The target is an intracellular proteinase inhibitor BsuPI domain-containing protein from Halobacteria, possibly just one domain of it: MDPSRGRRGADPLGEEYDPSVFSRGLDKLIPAAVARAVATVDVDTDRAVYGPGEPVTIRVTVENRLPLPIEVPIAEARVWGWAVDGLPEATDERTYEPTGGRTLELRAGESREYEHVWNGRVKRSGQRTTYEPLSRGDHEISAFLGTDPRKTASTTIRIR

The starting design is an 82-residue minibinder: MSSEEDELDVVFSVNDDGTLDITMSKEAYEARGRSPGTPVVKNKDGYTPHISSPEKARKMVEVLREAGVPLDRFRAIVREPV

In silico complex, binder last:
């Protein structure tokens, strides 16, 4: 027993948990299948309309709405990712890192936000690889959480 | 097609006072680690961590239902306090 663990003040609101203690202890009361089901992903962008080649800020949000911590099993090399028109991060190889199996730990009610500034260009393969501005019109920005099956979300941007 | 072997091994029960019990086998409880400060009741069906906050219990039910977690896999009959 750690002597410094002397009695803490009682929880005056009747709450059962000290979040700092749960963060350190990795509370696993929620089964993996339930954790996969309740974790959500969403995506948005800083604007709805852009000029050709104008940078796009992509925000991906992963949330645990349960009032208990969860550990979400990740079945892929990436915990999360994004794509343009169904093509994964074709223009930004620096953000891709292969990883082994792991879990994503989310505290009770935690909303975790990931942000990437994309230069608005897509990779074109041919004799040479080039990066071209996204064409005019509507395009889909999608995000995924690397569960099995994947959880996905999407939003639309327009290039004028 | 889904694998159900490891998905749900717990029973959620909403008590008459609006609190929530989470019943699981001893092995399942020990494998998941202990939540500090959560009271535990041992019974013939295993170990039952108790969520004493009715607000947390209602929130858990709401989130589980929205996520499509089948309640027929929980022996929990979720009854909201009146």
């Amino acid at each position: 027993m750690d002597p410094s663990r002397g009695r803490r003040g009682a929880d005056p609101l009747g709450e059962e948990y000290d979040p700092s203690v749960f963060s350190r202890g990795l509370d696993k009361l929620i089964p993996a299948a339930v954790a996969r089901a309740v974790a959500t992903v969403d995506v948005d962008t800083d604007r709805a309309v852009y000029g050709p080649g104008e940078p796009v800020t992509i925000r991906v949000t992963v949330e645990n709405r349960l009032p208990l911590p969860i550990e979400v099993p990740i079945a892929e090399a990436r915990v999360w990712g994004w794509a343009v028109d169904g093509l994964p991060e074709a223009t930004d190889e620096r953000t891709y890192e292969p990883t082994g199996g792991r879990t994503l730990e989310l505290r009770a009610g935690e909303s975790r936000e990931y942000e990437h500034v994309w230069n608005g260009r897509v990779k074109r393969s041919g004799q040479r690889t080039t990066y071209e501005p996204l064409s005019r019109g509507d395009h889909e920005i999608s995000a995924f959480l690397g569960t099995d099956p994947r959880k996905t979300a999407s939003t639309t941007i327009r290039i004028r | 097609m889904s694998s159900e072997e490891d998905e749900l091994d717990v029973v959620f029960s909403v008590n008459d006072d609006g609190t929530l019990d989470i019943t699981m086998s001893k092995e399942a409880y020990e494998a998941r680690g202990r939540s500090p400060g959560t009271p535990v009741v041992k019974n013939k069906d295993g170990y039952t961590p108790h969520i004493s906050s009715p607000e947390k219990a209602r929130k858990m039910v709401e989130v589980l239902r929205e996520a499509g977690v089948p309640l027929d896999r929980f022996r929990a009959i979720v009854r909201e306090p009146v």

The site is largely hydrophobic. The binder's first helix and nearby loops meet target Lys28, Leu29 and Pro31, while its second helix lies across target Ala37, Val38 and the loop from Arg65 to Leu68. All structures and binding outcomes here are computed, not measured. Residues belong to the binder unless labelled as the target's.

The first variant combines Glu7Leu, at a loop residue touching target Ala33, with Glu62Arg, which removes a second-helix salt bridge to target Arg65. Predicted affinity holds level, and the start remains the running best. Leu7 reaches target Val34, perhaps offsetting the positive charge now beside target Arg65.

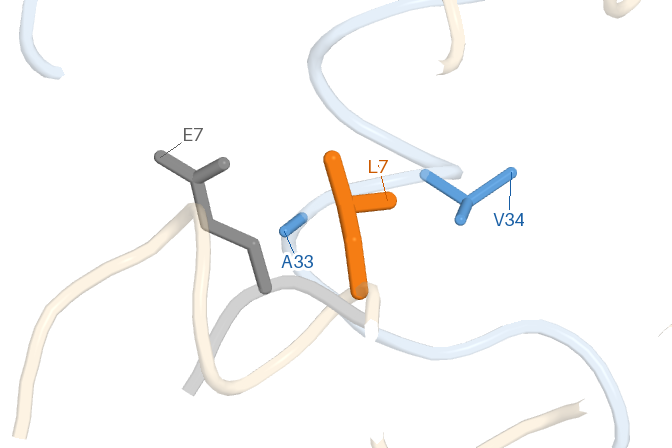
Glu7Leu near target Ala33 and Val34, with the old side chain gray, the new one orange and target residues blue. Throughout, dashed lines are the polar contacts of just the one model drawn; a bond that most other predictions lack is treated as absent in the text.

Next come Ser52Thr, at a loop position with no steady contact, and Lys59Glu, where the second-helix lysine rests on target Pro67 near target Arg65. Predicted affinity decreases, and no reliable pose emerges. Glutamate looks a better charge match, but lysine's long carbon chain may matter more.

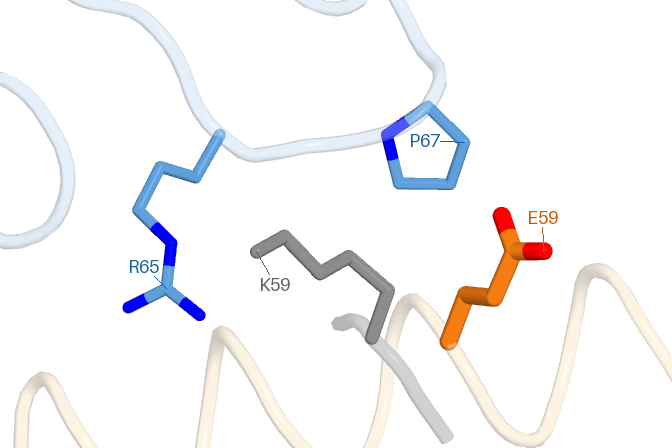
Lys59Glu beside target Arg65 and Pro67.

Glu66Asp shortens another salt-bridge partner of target Arg65, while Val69Ala trims a loop residue grazing target Val34 and Ala37. Again predicted affinity decreases, leaving the pose uncertain. The shorter side chains may simply fall short of their partners.

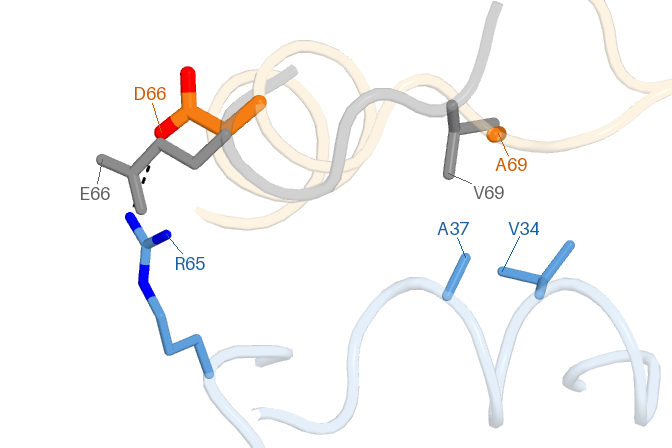
Glu66Asp and Val69Ala with target Val34, Ala37 and Arg65.

Tyr29Phe alters a first-helix residue with no steady contact, and Leu64Glu a second-helix residue brushing target Val34, Val38 and Leu66. Predicted affinity decreases sharply, with no dependable pose. A charge among those hydrophobic side chains is the likelier culprit.

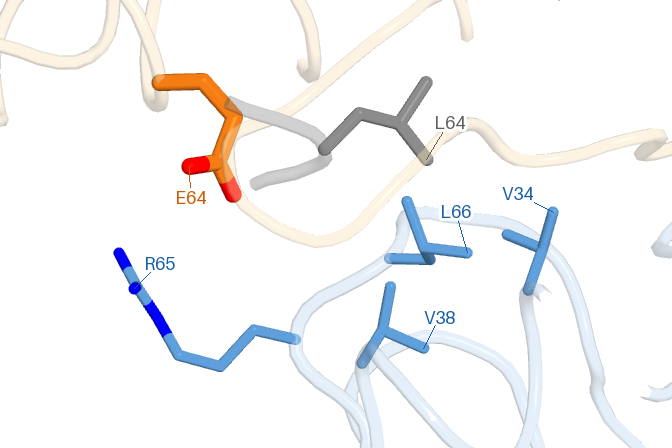
Leu64Glu, overlaid on the earlier pose, near target Val34, Val38 and Leu66.

Glu7Asp and Glu62Arg revisit the contacts with target Ala33 and Arg65. Predicted affinity is essentially unchanged. Neither new residue touches the target steadily, suggesting that both original contacts are dispensable.

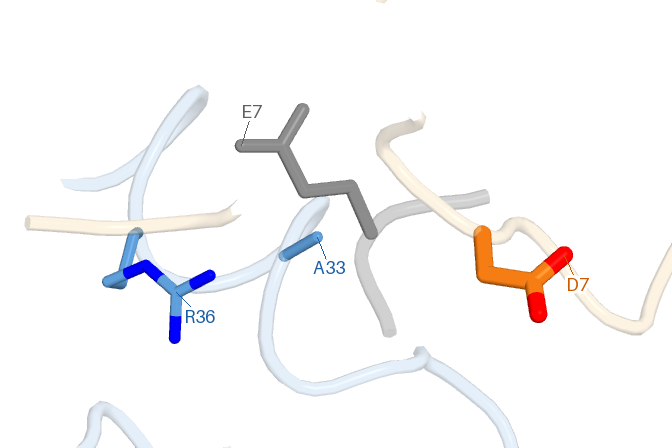
Glu7Asp near target Ala33 and Arg36.

Arg32Trp replaces a first-helix residue lying against target Lys28, Leu29 and Pro31, and Ala67Phe enlarges a second-helix residue facing target Ala37 and Val38. The result is a large decrease in predicted affinity and no trustworthy pose. Either ring could be too bulky for its place.

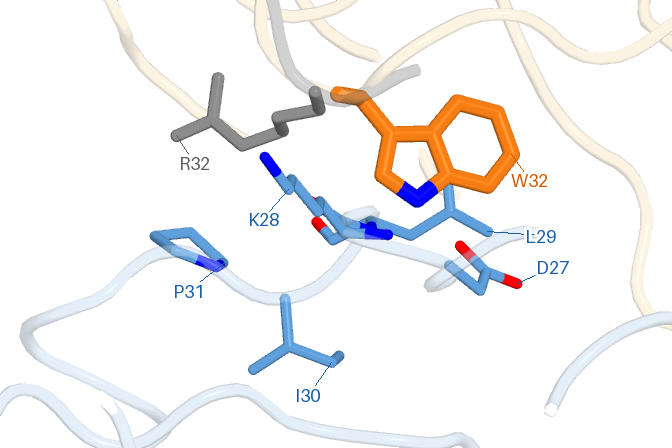
Arg32Trp, overlaid on the earlier pose, beside target Asp27 through Pro31.

Ala31Asp in the first helix and Arg73Glu in a loop change residues with no steady target contact. Predicted affinity increases greatly, making this the running best. The pose shifts, but neither acid engages the target, so direct contacts do not explain the gain. A more negative binder might suit the site's lysine and arginine.

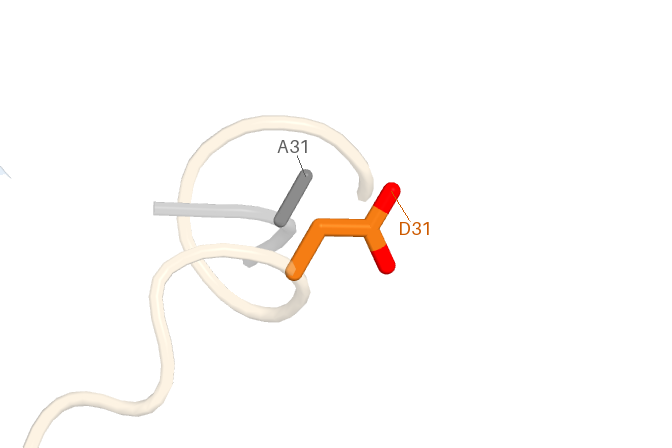
Ala31Asp, with no target residue close enough to draw.

On that background, Glu7Asp, Tyr29Phe and Gly37Phe alter positions currently lacking steady contacts, and Pro49Ile changes a strand residue touching target Leu29. Predicted affinity increases, and all four carry forward. Phe37, in a loop, reaches target Pro12, while Ile49 keeps the contact with target Leu29. Added hydrophobic packing is a plausible reason, though no single mutation can take the credit.

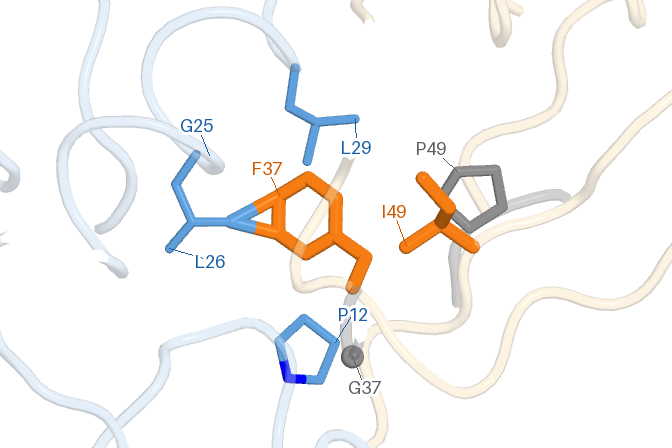
Gly37Phe and Pro49Ile with target Pro12, Leu26 and Leu29, the old binder overlaid on the new pose.

Lys59Asp changes the lysine on target Pro67, and Met60Gln its neighbour, which spans target Leu66, Pro67 and Leu68. Predicted affinity decreases steeply, and the pose becomes unreliable. Both mutations take nonpolar surface away from a hydrophobic loop, probably weakening the second helix's grip.

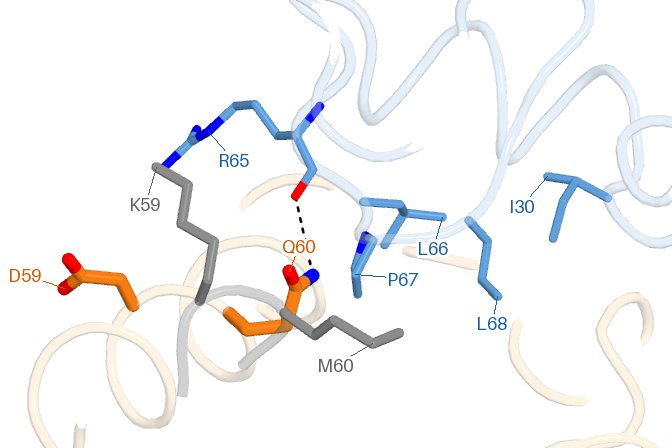
Met60Gln and Lys59Asp against target Arg65 through Leu68.

Leu8Met swaps a loop residue on target Val34, and Lys56Ile a second-helix residue on target Pro67. With predicted affinity about the same, the running best stands. Both replacements keep their partners, so these positions may mainly need some hydrocarbon to pack with.

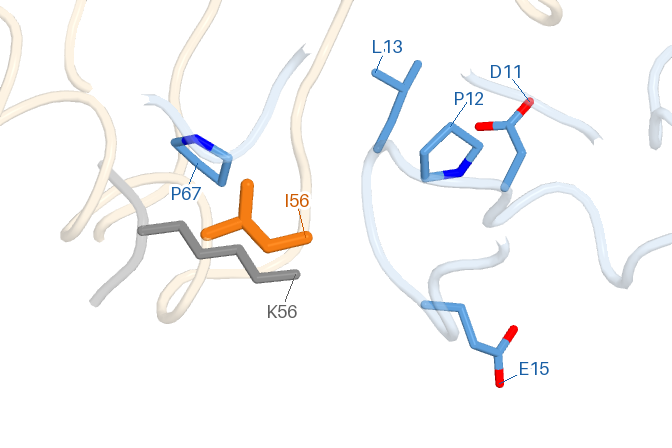
Lys56Ile near target Pro12, Leu13 and Pro67.

The next variant pairs Pro36Leu and Thr38Ala, at loop residues skimming target Leu26 and Pro12 respectively, with Ile49Leu and Leu64Ile, at residues touching target Leu29 and Leu66 respectively. A large decrease in predicted affinity follows. Leu36 gains target Gly25, Leu26 and Leu29, and Ile64 moves to target Val34. However, Leu8 and Phe12 lose target Val34, and Arg32 stops packing against target Lys28. The new contacts seem to come at the expense of the overall fit.

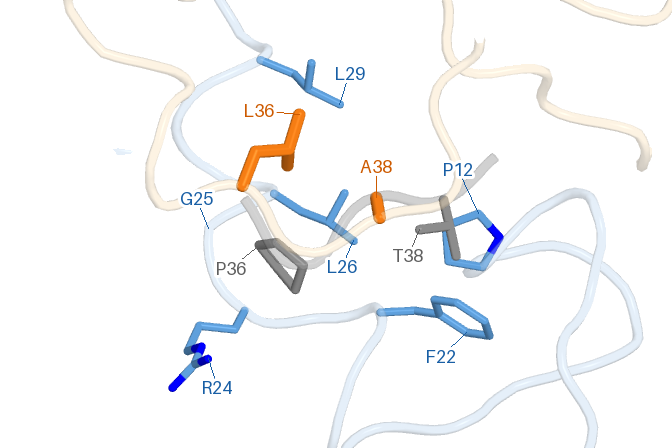
Pro36Leu and Thr38Ala near target Phe22, Leu26 and Leu29, the old binder overlaid on the new pose.

Ser52Gln lengthens a residue with no steady contact, and Leu64Phe enlarges the one on target Leu66. Predicted affinity decreases. Phe64 adds target Val34 and Val38, but Leu8 loses target Val34, suggesting that the ring nudges the binder out of position.

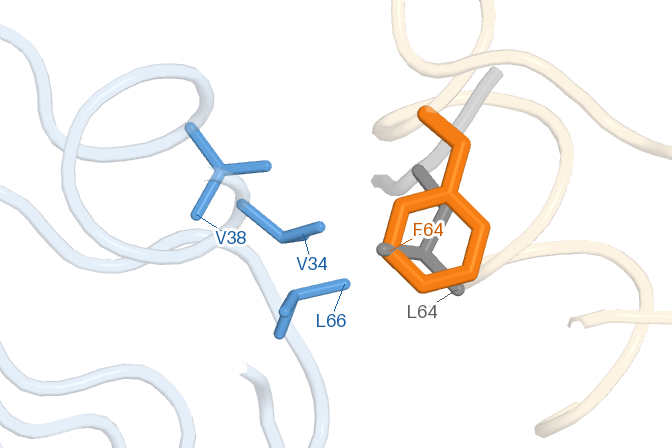
Leu64Phe among target Val34, Val38 and Leu66.

Met24Glu puts a charge on a strand residue grazing target Leu29, while Phe37Leu shrinks the residue on target Pro12. Here predicted affinity decreases substantially. Neither replacement holds a steady contact, and Arg32 loses its hydrogen bond to the backbone of target Leu29. Lost packing and an acid near that leucine could both contribute.

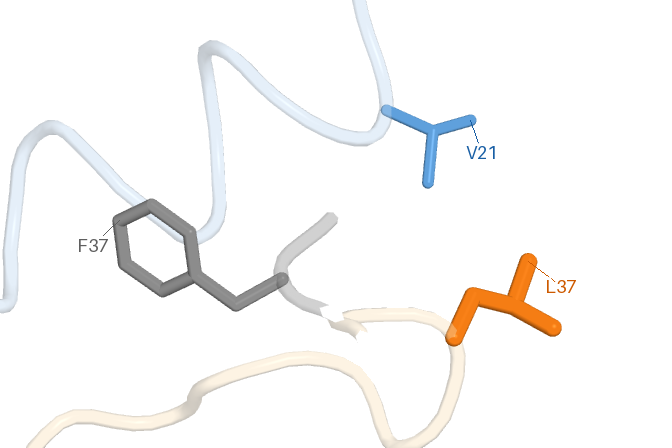
Phe37Leu near target Val21, the old binder overlaid on the new pose.

Phe37Leu is then paired with Arg32Lys, where the arginine hydrogen-bonds to the backbone of target Lys28 and Leu29. Predicted affinity decreases by a wide margin. Both new residues disengage, and although Arg34 takes over the hydrogen bonds, Leu8 loses target Val34 and Phe12 loses target Ile30. Lysine may be unable to mimic arginine's branched set of hydrogen-bond donors, but the loss of Phe37 could equally be responsible.

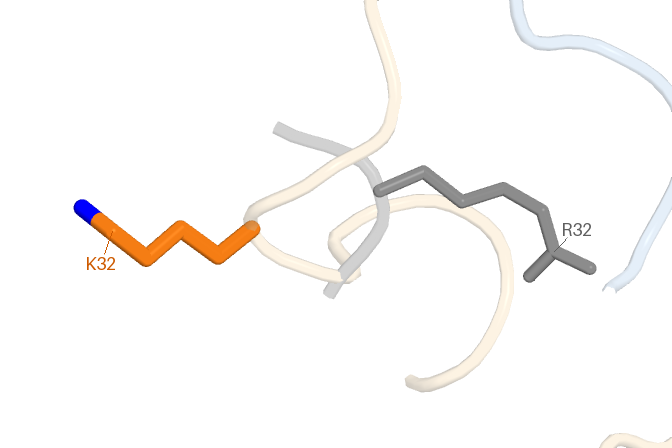
Arg32Lys, the old binder overlaid on the new pose, with no target residue close enough to draw.

Ser35Phe and Leu71Val change loop residues that have no steady contact in the running best. Predicted affinity increases, and both are kept. Phe35 settles against target Leu26 and Leu29, while Val71 stays clear. Covering those leucines is the likely benefit, though the two mutations are never separated.

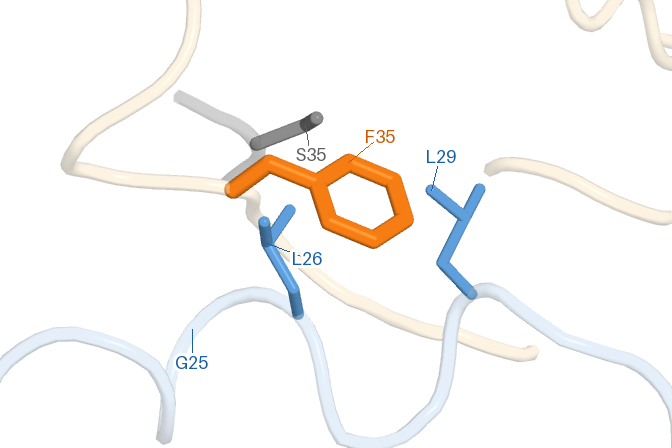
Ser35Phe beside target Gly25, Leu26 and Leu29.

Lys59Phe and Leu64Tyr put rings at the positions touching target Pro67 and Leu66 respectively. Predicted affinity decreases heavily. The binder adopts a different pose, with Phe59 on target Val38 and Arg65, and Tyr64 touching target Val34 and hydrogen-bonding to the backbone of target Leu29. The original arrangement apparently cannot accommodate this pair.

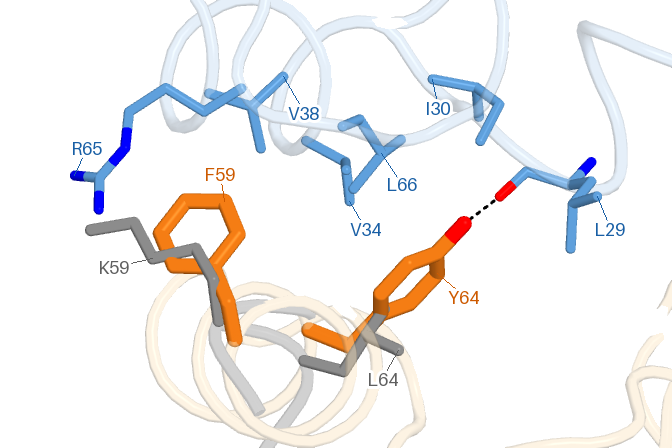
Leu64Tyr and Lys59Phe with target Leu29, Val34, Val38 and Arg65, the old binder overlaid on the new pose.

The best design overall carries Glu7Asp, Tyr29Phe, Ala31Asp, Ser35Phe, Gly37Phe, Pro49Ile, Leu71Val and Arg73Glu. Its modelled interface is confident, and its predicted affinity is far above the start's: MSSEEDDLDVVFSVNDDGTLDITMSKEAFEDRGRFPFTPVVKNKDGYTIHISSPEKARKMVEVLREAGVPVDEFRAIVREPV

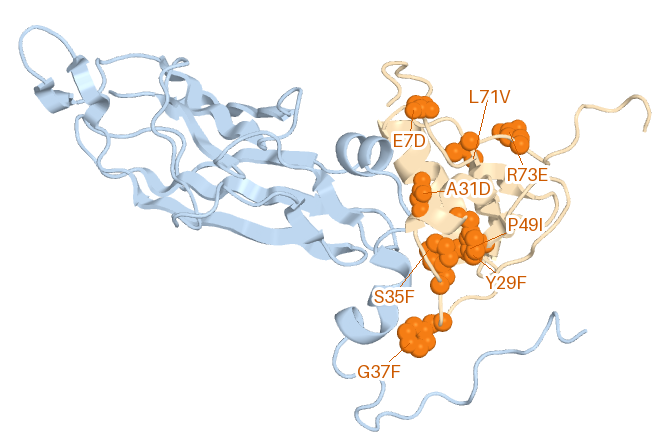
The final complex, with the target pale blue, the binder pale orange and mutated side chains as orange spheres.

For this target, the predictions favor broad hydrophobic coverage. Ile22, Phe35 and Ile49 gather around target Leu29, while Leu8, Val10 and Phe12 cover target Ile30, Pro31 and Val34. Arg32 adds hydrogen bonds to the backbone of target Lys28 and Leu29. Phe37 and the acids at 31 and 73 also belong to the favored design, despite making no steady contact in the final pose.

Along the second helix, the predictions favor nonpolar Met60, Val63 and Leu64 against the target's Leu66 loop, a small Ala67, Lys59 on target Pro67, and Glu66 reaching target Arg65. Positions 7, 8, 56 and 62 appear more forgiving. The changes to avoid, each seen only alongside other mutations, are acids at 24, 59 or 64, a polar residue at 60, leucine at 37, replacing Arg32, and rings at 59, 64 or 67, where extra contacts may cost more than they add.